Client: The target is a PepSY domain-containing protein from Sphingomonadaceae: MIRTTLTALAVAALATAAPVFADRGPTQAETKAIVAKLAAAGFKSWNKIEYDPDGPKWKVDDARMLGGKTYDLQLDAKTYDIVRKDGD

The starting minibinder is: SNEAYGYIFILLLGNLKHSGNKEAKKLAEDVIDEYEKASEKVGEEDEDELDKKFLIELLKRARESGNKKIKKIYKNVVKEYKDELKEALKEQ

A model of the two together, with the target as the first chain:
Amino acid sequence: MIRTTLTALAVAALATAAPVFADRGPTQAETKAIVAKLAAAGFKSWNKIEYDPDGPKWKVDDARMLGGKTYDLQLDAKTYDIVRKDGD
Amino acid sequence: SNEAYGYIFILLLGNLKHSGNKEAKKLAEDVIDEYEKASEKVGEEDEDELDKKFLIELLKRARESGNKKIKKIYKNVVKEYKDELKEALKEQ
Repeated sequence: MIRTTLTALAVAALATAAPVFADRGPTQAETKAIVAKLAAAGFKSWNKIEYDPDGPKWKVDDARMLGGKTYDLQLDAKTYDIVRKDGD
Repeated sequence: SNEAYGYIFILLLGNLKHSGNKEAKKLAEDVIDEYEKASEKVGEEDEDELDKKFLIELLKRARESGNKKIKKIYKNVVKEYKDELKEALKEQ
């Protein structure tokens, strides 16, 4: 009981490294940060957010503005800034 | 503030839509559809009030839901944004 089970939780996250090496969904903290960037840019909904470790980058599918078009977005892996916006 | 309402609204919609629960997804999609229809009738200057109105409506529907997943998502958002939502929750 003296050993830090928090390290075991971090090890458990590393033990699921296969999901980390494949595209994955955001954590709750990452979701909040991403949603803040999307909201500031005027997006109101989206179909999917994935982390691409090969980029590395975030991908947001079908981000939608009022009155409008959908966009596929790429976000900076560290800052969440929108770095690419592909319409249609 | 009104900026906080827009963020919280969009966050709550996203959490419901992407929860993996079909009833939560339908709730979010219904409210998004209603929101977009209402937005066609207001100017840009009224979007903050529209966001507030629809956040209050979404909170009400989520709170009154019989679905455990929807209620859990509702409780988590209200717990985290208690101070920001204080006035909005009084209007329910």

Consultant: All the structures and outcomes here are computational predictions, not measurements.

Client: What happens with tyrosine in place of the binder's Ile32, which grazes target Ser45 from helix 2?

Consultant: The variant comes out far behind in the prediction, with no reliable pose. So slight an original contact doesn't explain the loss.

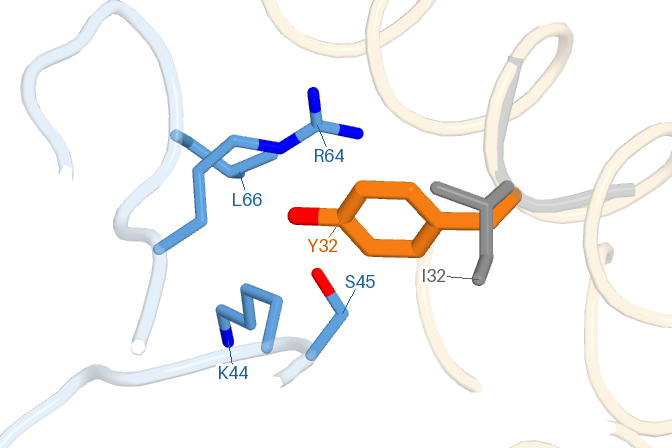
Tyrosine (orange) in place of Ile32 (gray), overlaid on the parent's pose near target Lys44, Ser45 and Arg64 (blue). Here and below, any dashes link polar atoms that lie close in one sampled model; the description keeps to bonds found in a majority of the models.

Client: And leucine in place of Lys17, on helix 1? The lysine hydrogen-bonds to the target's Asn47 and Trp46 backbone.

Consultant: That is expected to be a much weaker binder, and its placement is uncertain. Leucine's side chain cannot form either bond, which probably matters along this target strand.

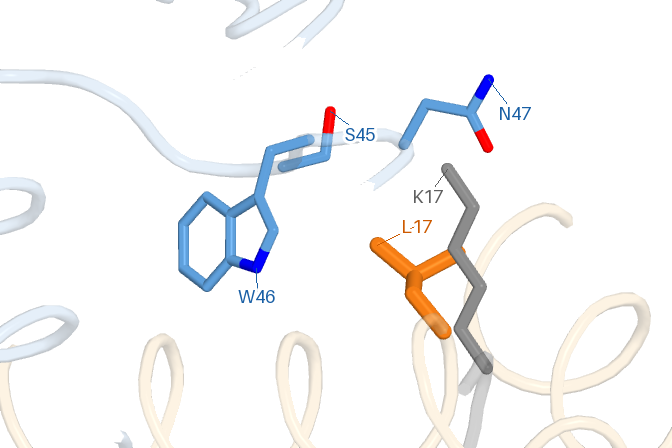
Leucine in place of Lys17, with target Ser45, Trp46 and Asn47.

Client: Tyr35, on helix 2, rests against target Lys44 and Leu66. What about tryptophan in its place?

Consultant: It falls far behind in the prediction and finds no convincing pose. The double ring may be too bulky here.

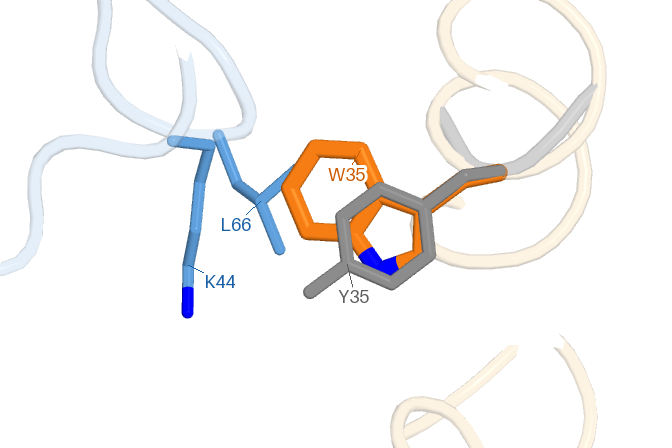
Tryptophan in place of Tyr35, overlaid on the parent's pose near target Lys44 and Leu66.

Client: What of asparagine in place of Ile10, which meets target Ala39, Lys44 and Trp46 from helix 1?

Consultant: A much weaker binder is expected, without a dependable pose. Burying a polar amide against this largely nonpolar patch could be costly.

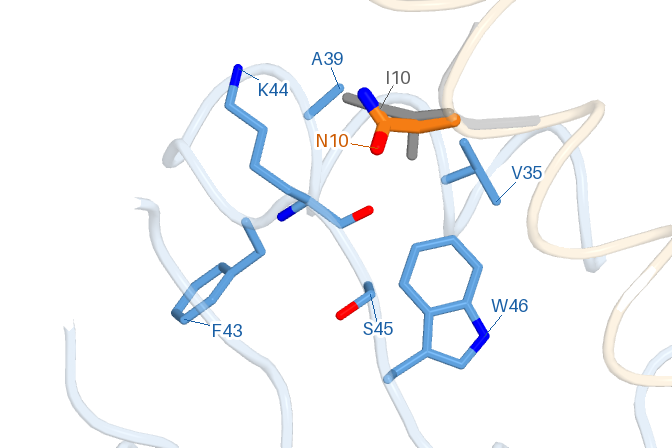
Asparagine in place of Ile10, overlaid on the parent's pose near target Ala39, Lys44 and Trp46.

Client: Glu47, on helix 3, leans on target Leu66. How does alanine fare in its place?

Consultant: It comes out far behind in the prediction, its docking unresolved. Losing glutamate's reach, its charge or both may be responsible.

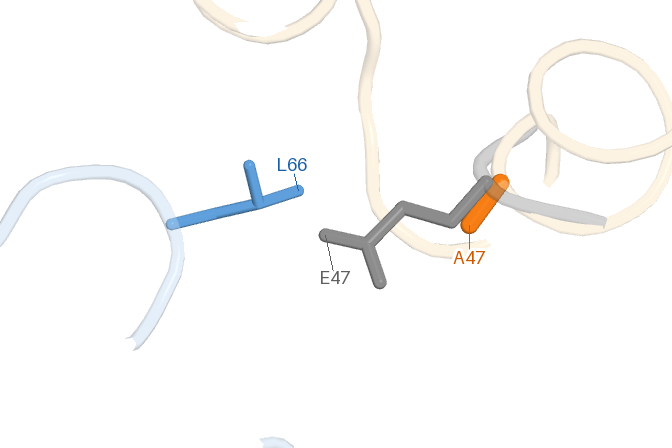
Alanine in place of Glu47, overlaid on the parent's pose near target Leu66.

Client: And aspartate in place of Glu36, the helix 2 residue salt-bridged to target Arg64?

Consultant: This variant is expected to be a weaker binder, with no trustworthy pose. Aspartate keeps the charge but is one carbon shorter, so it may reach the arginine poorly.

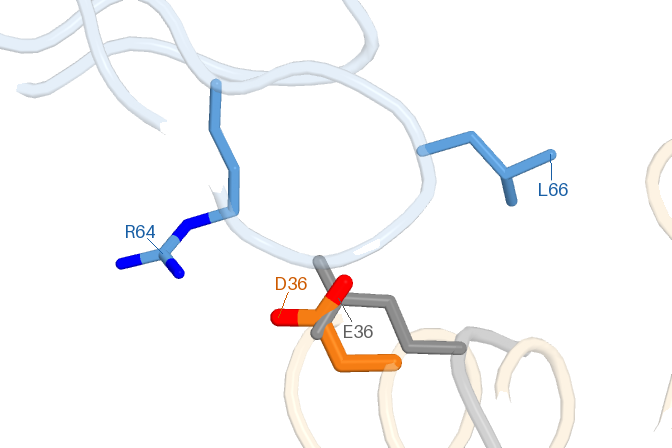
Aspartate in place of Glu36, with target Arg64 and Leu66.

Client: What about aspartate in place of Glu47, against target Leu66?

Consultant: The prediction puts it far behind and leaves its placement in doubt. Charge alone seems insufficient, since alanine and aspartate both lack glutamate's length.

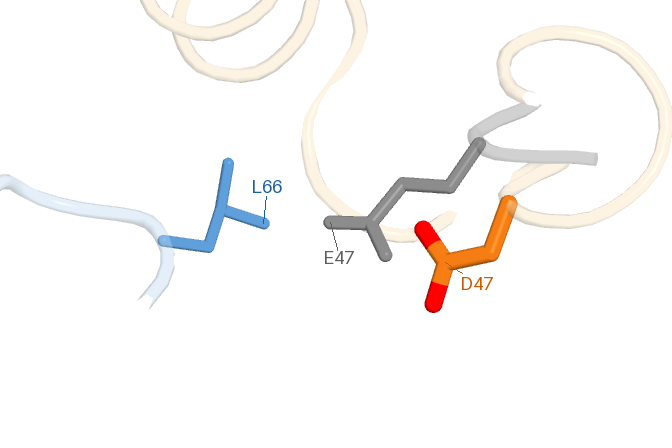
Aspartate in place of Glu47, with target Leu66.

Client: His18, on helix 1, hydrogen-bonds to target Trp46 at both backbone and side chain, and lies against it and Asn47. What does valine do in its place?

Consultant: It is expected to give a much weaker binder, and no clear pose emerges. Short, nonpolar valine cannot supply the hydrogen bonding this position appears to need.

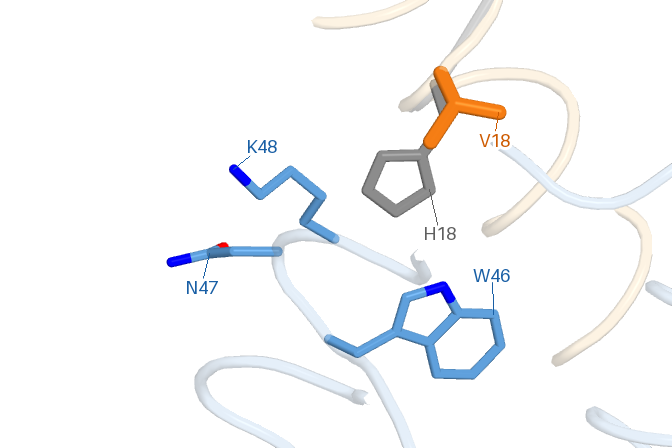
Valine in place of His18, overlaid on the parent's pose near target Trp46, Asn47 and Lys48.

Client: And tryptophan in place of Asp51, which just brushes target Lys44 from helix 3?

Consultant: That lands far behind in the prediction, with no settled pose. Trading a negative charge near lysine for a large ring may cost attraction and add crowding. The starting design remains the parent sequence.

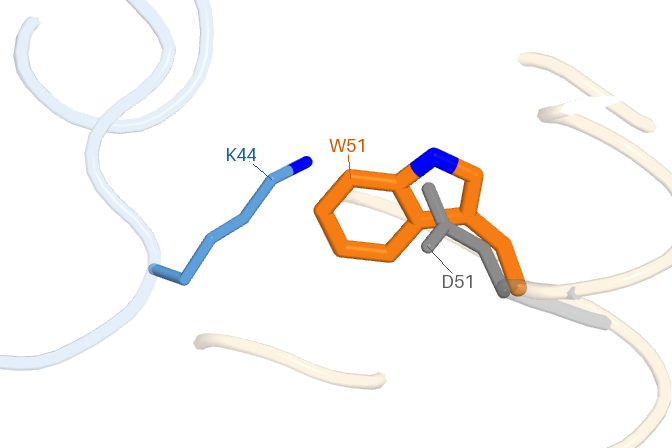
Tryptophan in place of Asp51, overlaid on the parent's pose near target Lys44.

Client: How about alanine in place of Ile10, against target Ala39, Lys44 and Trp46?

Consultant: It comes out ahead in the prediction and becomes the parent sequence. Ala10 still meets Ala39 and Lys44, and the pose shifts. Binder Tyr7 slides from target Val35 and Ala36 to Ala39 and Ala40, binder Leu11 picks up Ala36, and binder Lys17 loses its bond to target Asn47. The small methyl group may let helix 1 settle more comfortably.

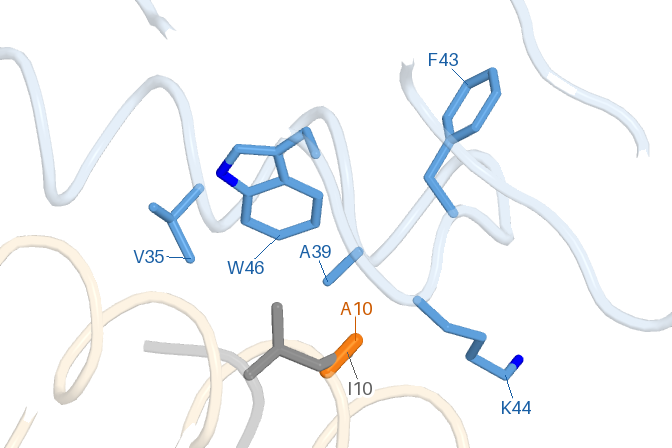
Alanine in place of Ile10, with target Ala39, Lys44 and Trp46.

Client: What about phenylalanine in place of Ser39, which touches target Leu66 from helix 2?

Consultant: The variant is expected to be a far weaker binder and cannot be placed reliably. Phenylalanine often pairs well with leucine, but there may be no room for it here.

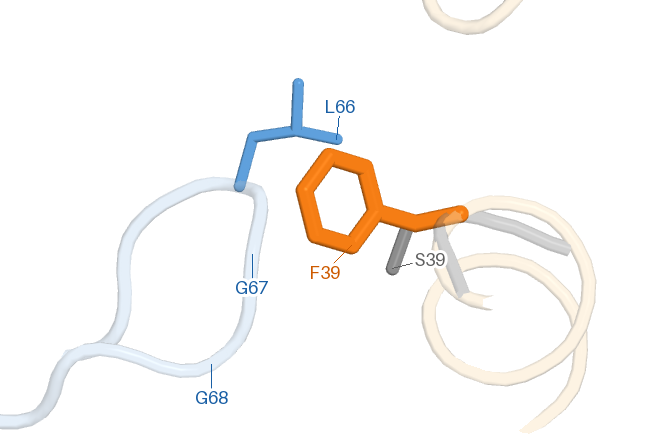
Phenylalanine in place of Ser39, overlaid on the parent's pose near target Leu66, Gly67 and Gly68.

Client: And leucine in place of Ala10, which contacts target Ala39 and Lys44?

Consultant: It comes out behind in the prediction. Leucine keeps both contacts, while binder Tyr7 returns to target Val35 and Ala36, and binder Leu11 trades Ala36 for target Lys32. The extra bulk seems to undo part of the adjustment that alanine allows.

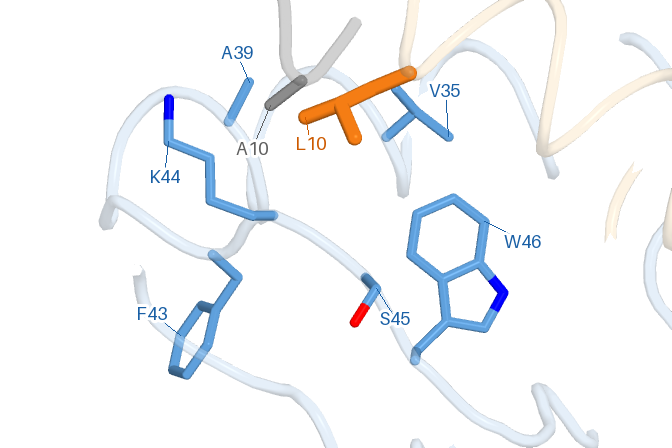
Leucine in place of Ala10, with target Val35, Ala39 and Lys44.

Client: With Ala10 retained, Ile32 sits against target Ser45. What does tyrosine do in its place now?

Consultant: It is expected to make a much stronger binder, and it joins the parent sequence. Tyr32 lies against target Lys44 and Ser45. Binder Phe9 also reaches Lys44, and Lys17 regains its bond to target Asn47, though binder His18 leaves target Thr31 and binder Glu36 loses a hydrogen bond to Ser45. The same substitution fares badly alongside Ile10, so its benefit depends on Ala10, perhaps because the shifted pose accommodates the ring.

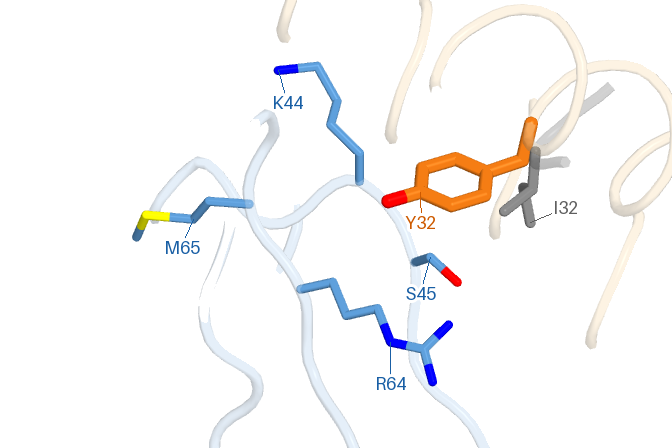
Tyrosine in place of Ile32, with target Lys44, Ser45 and Arg64.

Client: With Tyr32 present, what about leucine in place of Ala10, still against target Ala39 and Lys44?

Consultant: That drops far behind in the prediction, with no credible pose. The penalty is larger than with Ile32, suggesting that Tyr32 and a bulky residue at position 10 are hard to accommodate together.

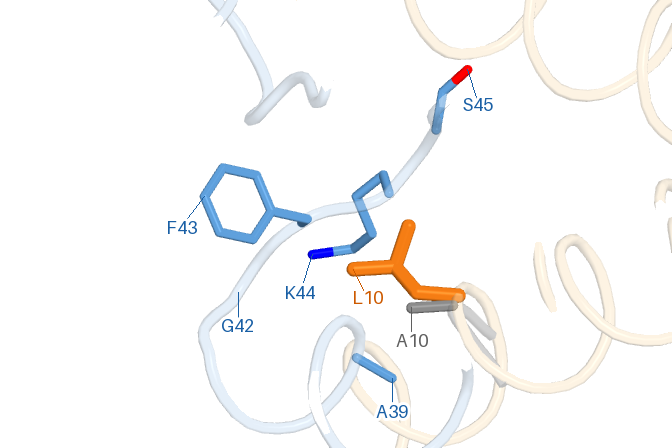
Leucine in place of Ala10, overlaid on the parent's pose near target Ala39, Phe43 and Lys44.

Client: And glutamine in place of His18? The histidine now hydrogen-bonds to target Trp46 and nestles against it, Asn47 and Ile49.

Consultant: Glutamine comes out ahead in the prediction and is carried forward. It touches target Ile49 and hydrogen-bonds to its backbone. Binder Tyr7 moves from target Ala39 and Ala40 to Val35 and Ala36, bonding to the target's Lys32 backbone, while binder Phe9 leaves target Lys44. A flexible, neutral amide probably suits the strand's exposed backbone.

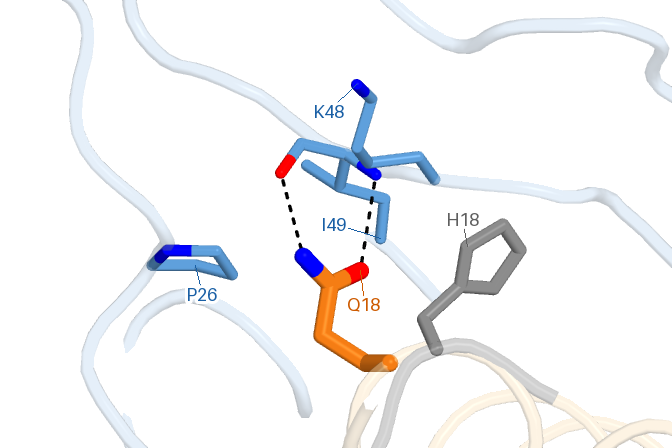
Glutamine in place of His18, with the old binder overlaid on the new pose near target Pro26, Lys48 and Ile49.

Client: What about glutamate in place of Gln18, given that bond to the target's Ile49 backbone?

Consultant: A weaker binder is expected. The pose shifts, and Glu18 contacts target Thr31, Val35, Trp46 and Ile49, hydrogen-bonding to Trp46 instead. Binder Tyr7 slides back toward target Ala39 and loses its backbone bond. The new contacts may not repay the lost bonds and the cost of a charge among nonpolar neighbors.

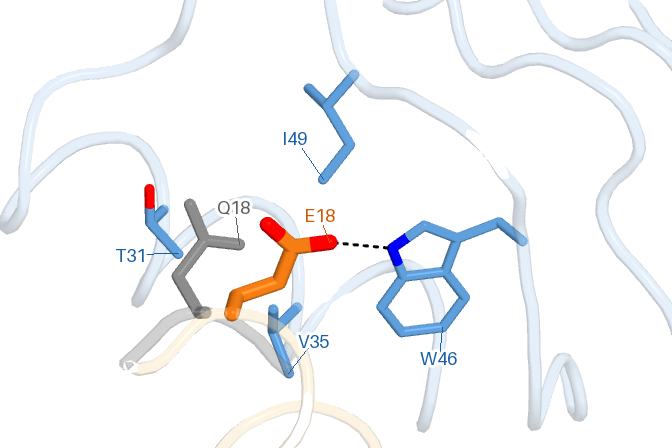
Glutamate in place of Gln18, with the old binder overlaid on the new pose near target Thr31, Val35, Trp46 and Ile49.

Client: And leucine in place of Asn15, which skims target Thr31 from helix 1?

Consultant: It comes out far behind in the prediction. Leu15 meets target Lys32 and Val35, but binder Tyr7 loses Val35 and its bond to the Lys32 backbone, and binder Ala10 loses target Trp46. Leucine may gain its contacts by displacing helix 1.

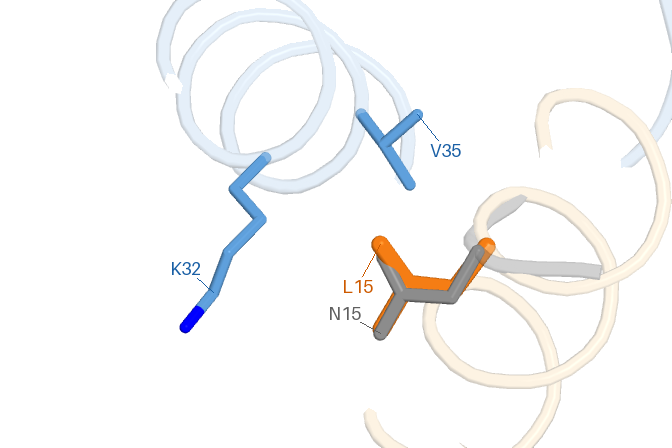
Leucine in place of Asn15, with the old binder overlaid on the new pose near target Lys32 and Val35.

Client: Which design is best overall?

Consultant: The one carrying Ala10, Gln18 and Tyr32, which has a confidently predicted interface and is expected to be a much stronger binder than the start: SNEAYGYIFALLLGNLKQSGNKEAKKLAEDVYDEYEKASEKVGEEDEDELDKKFLIELLKRARESGNKKIKKIYKNVVKEYKDELKEALKEQ

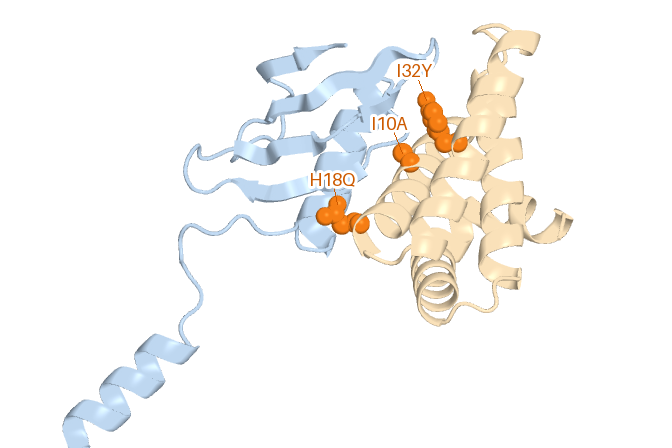
The final complex, with the target pale blue, the binder pale orange and the side chains of Ala10, Gln18 and Tyr32 as orange spheres.

Client: So what does this target want from a binder?

Consultant: On helix 1, the predictions favor Tyr7 and Leu11 against the target helix around Lys32 and Val35, a small alanine at position 10, and long hydrogen-bonding side chains, Lys17 and Gln18, along target Ser45 to Ile49. On helix 2, they favor Tyr32 over target Lys44, Ser45 and Arg64, provided Ala10 accompanies it, with Tyr35 and a compact Ser39 against target Leu66.

Acidic binder residues meet the target's positive charges in the final model: Asp33 and Glu36 pair with Arg64, Glu47 and Asp51 with Lys44, and Glu80 with Lys32. Positions 7, 11, 33 and 80 are supported by modelled contacts alone, since no variant changes them.

The predictions disfavor shortening Glu36 or Glu47, adding bulk at positions 10, 35, 39 or 51, putting nonpolar side chains at 15, 17 or 18, and placing a negative charge at 18.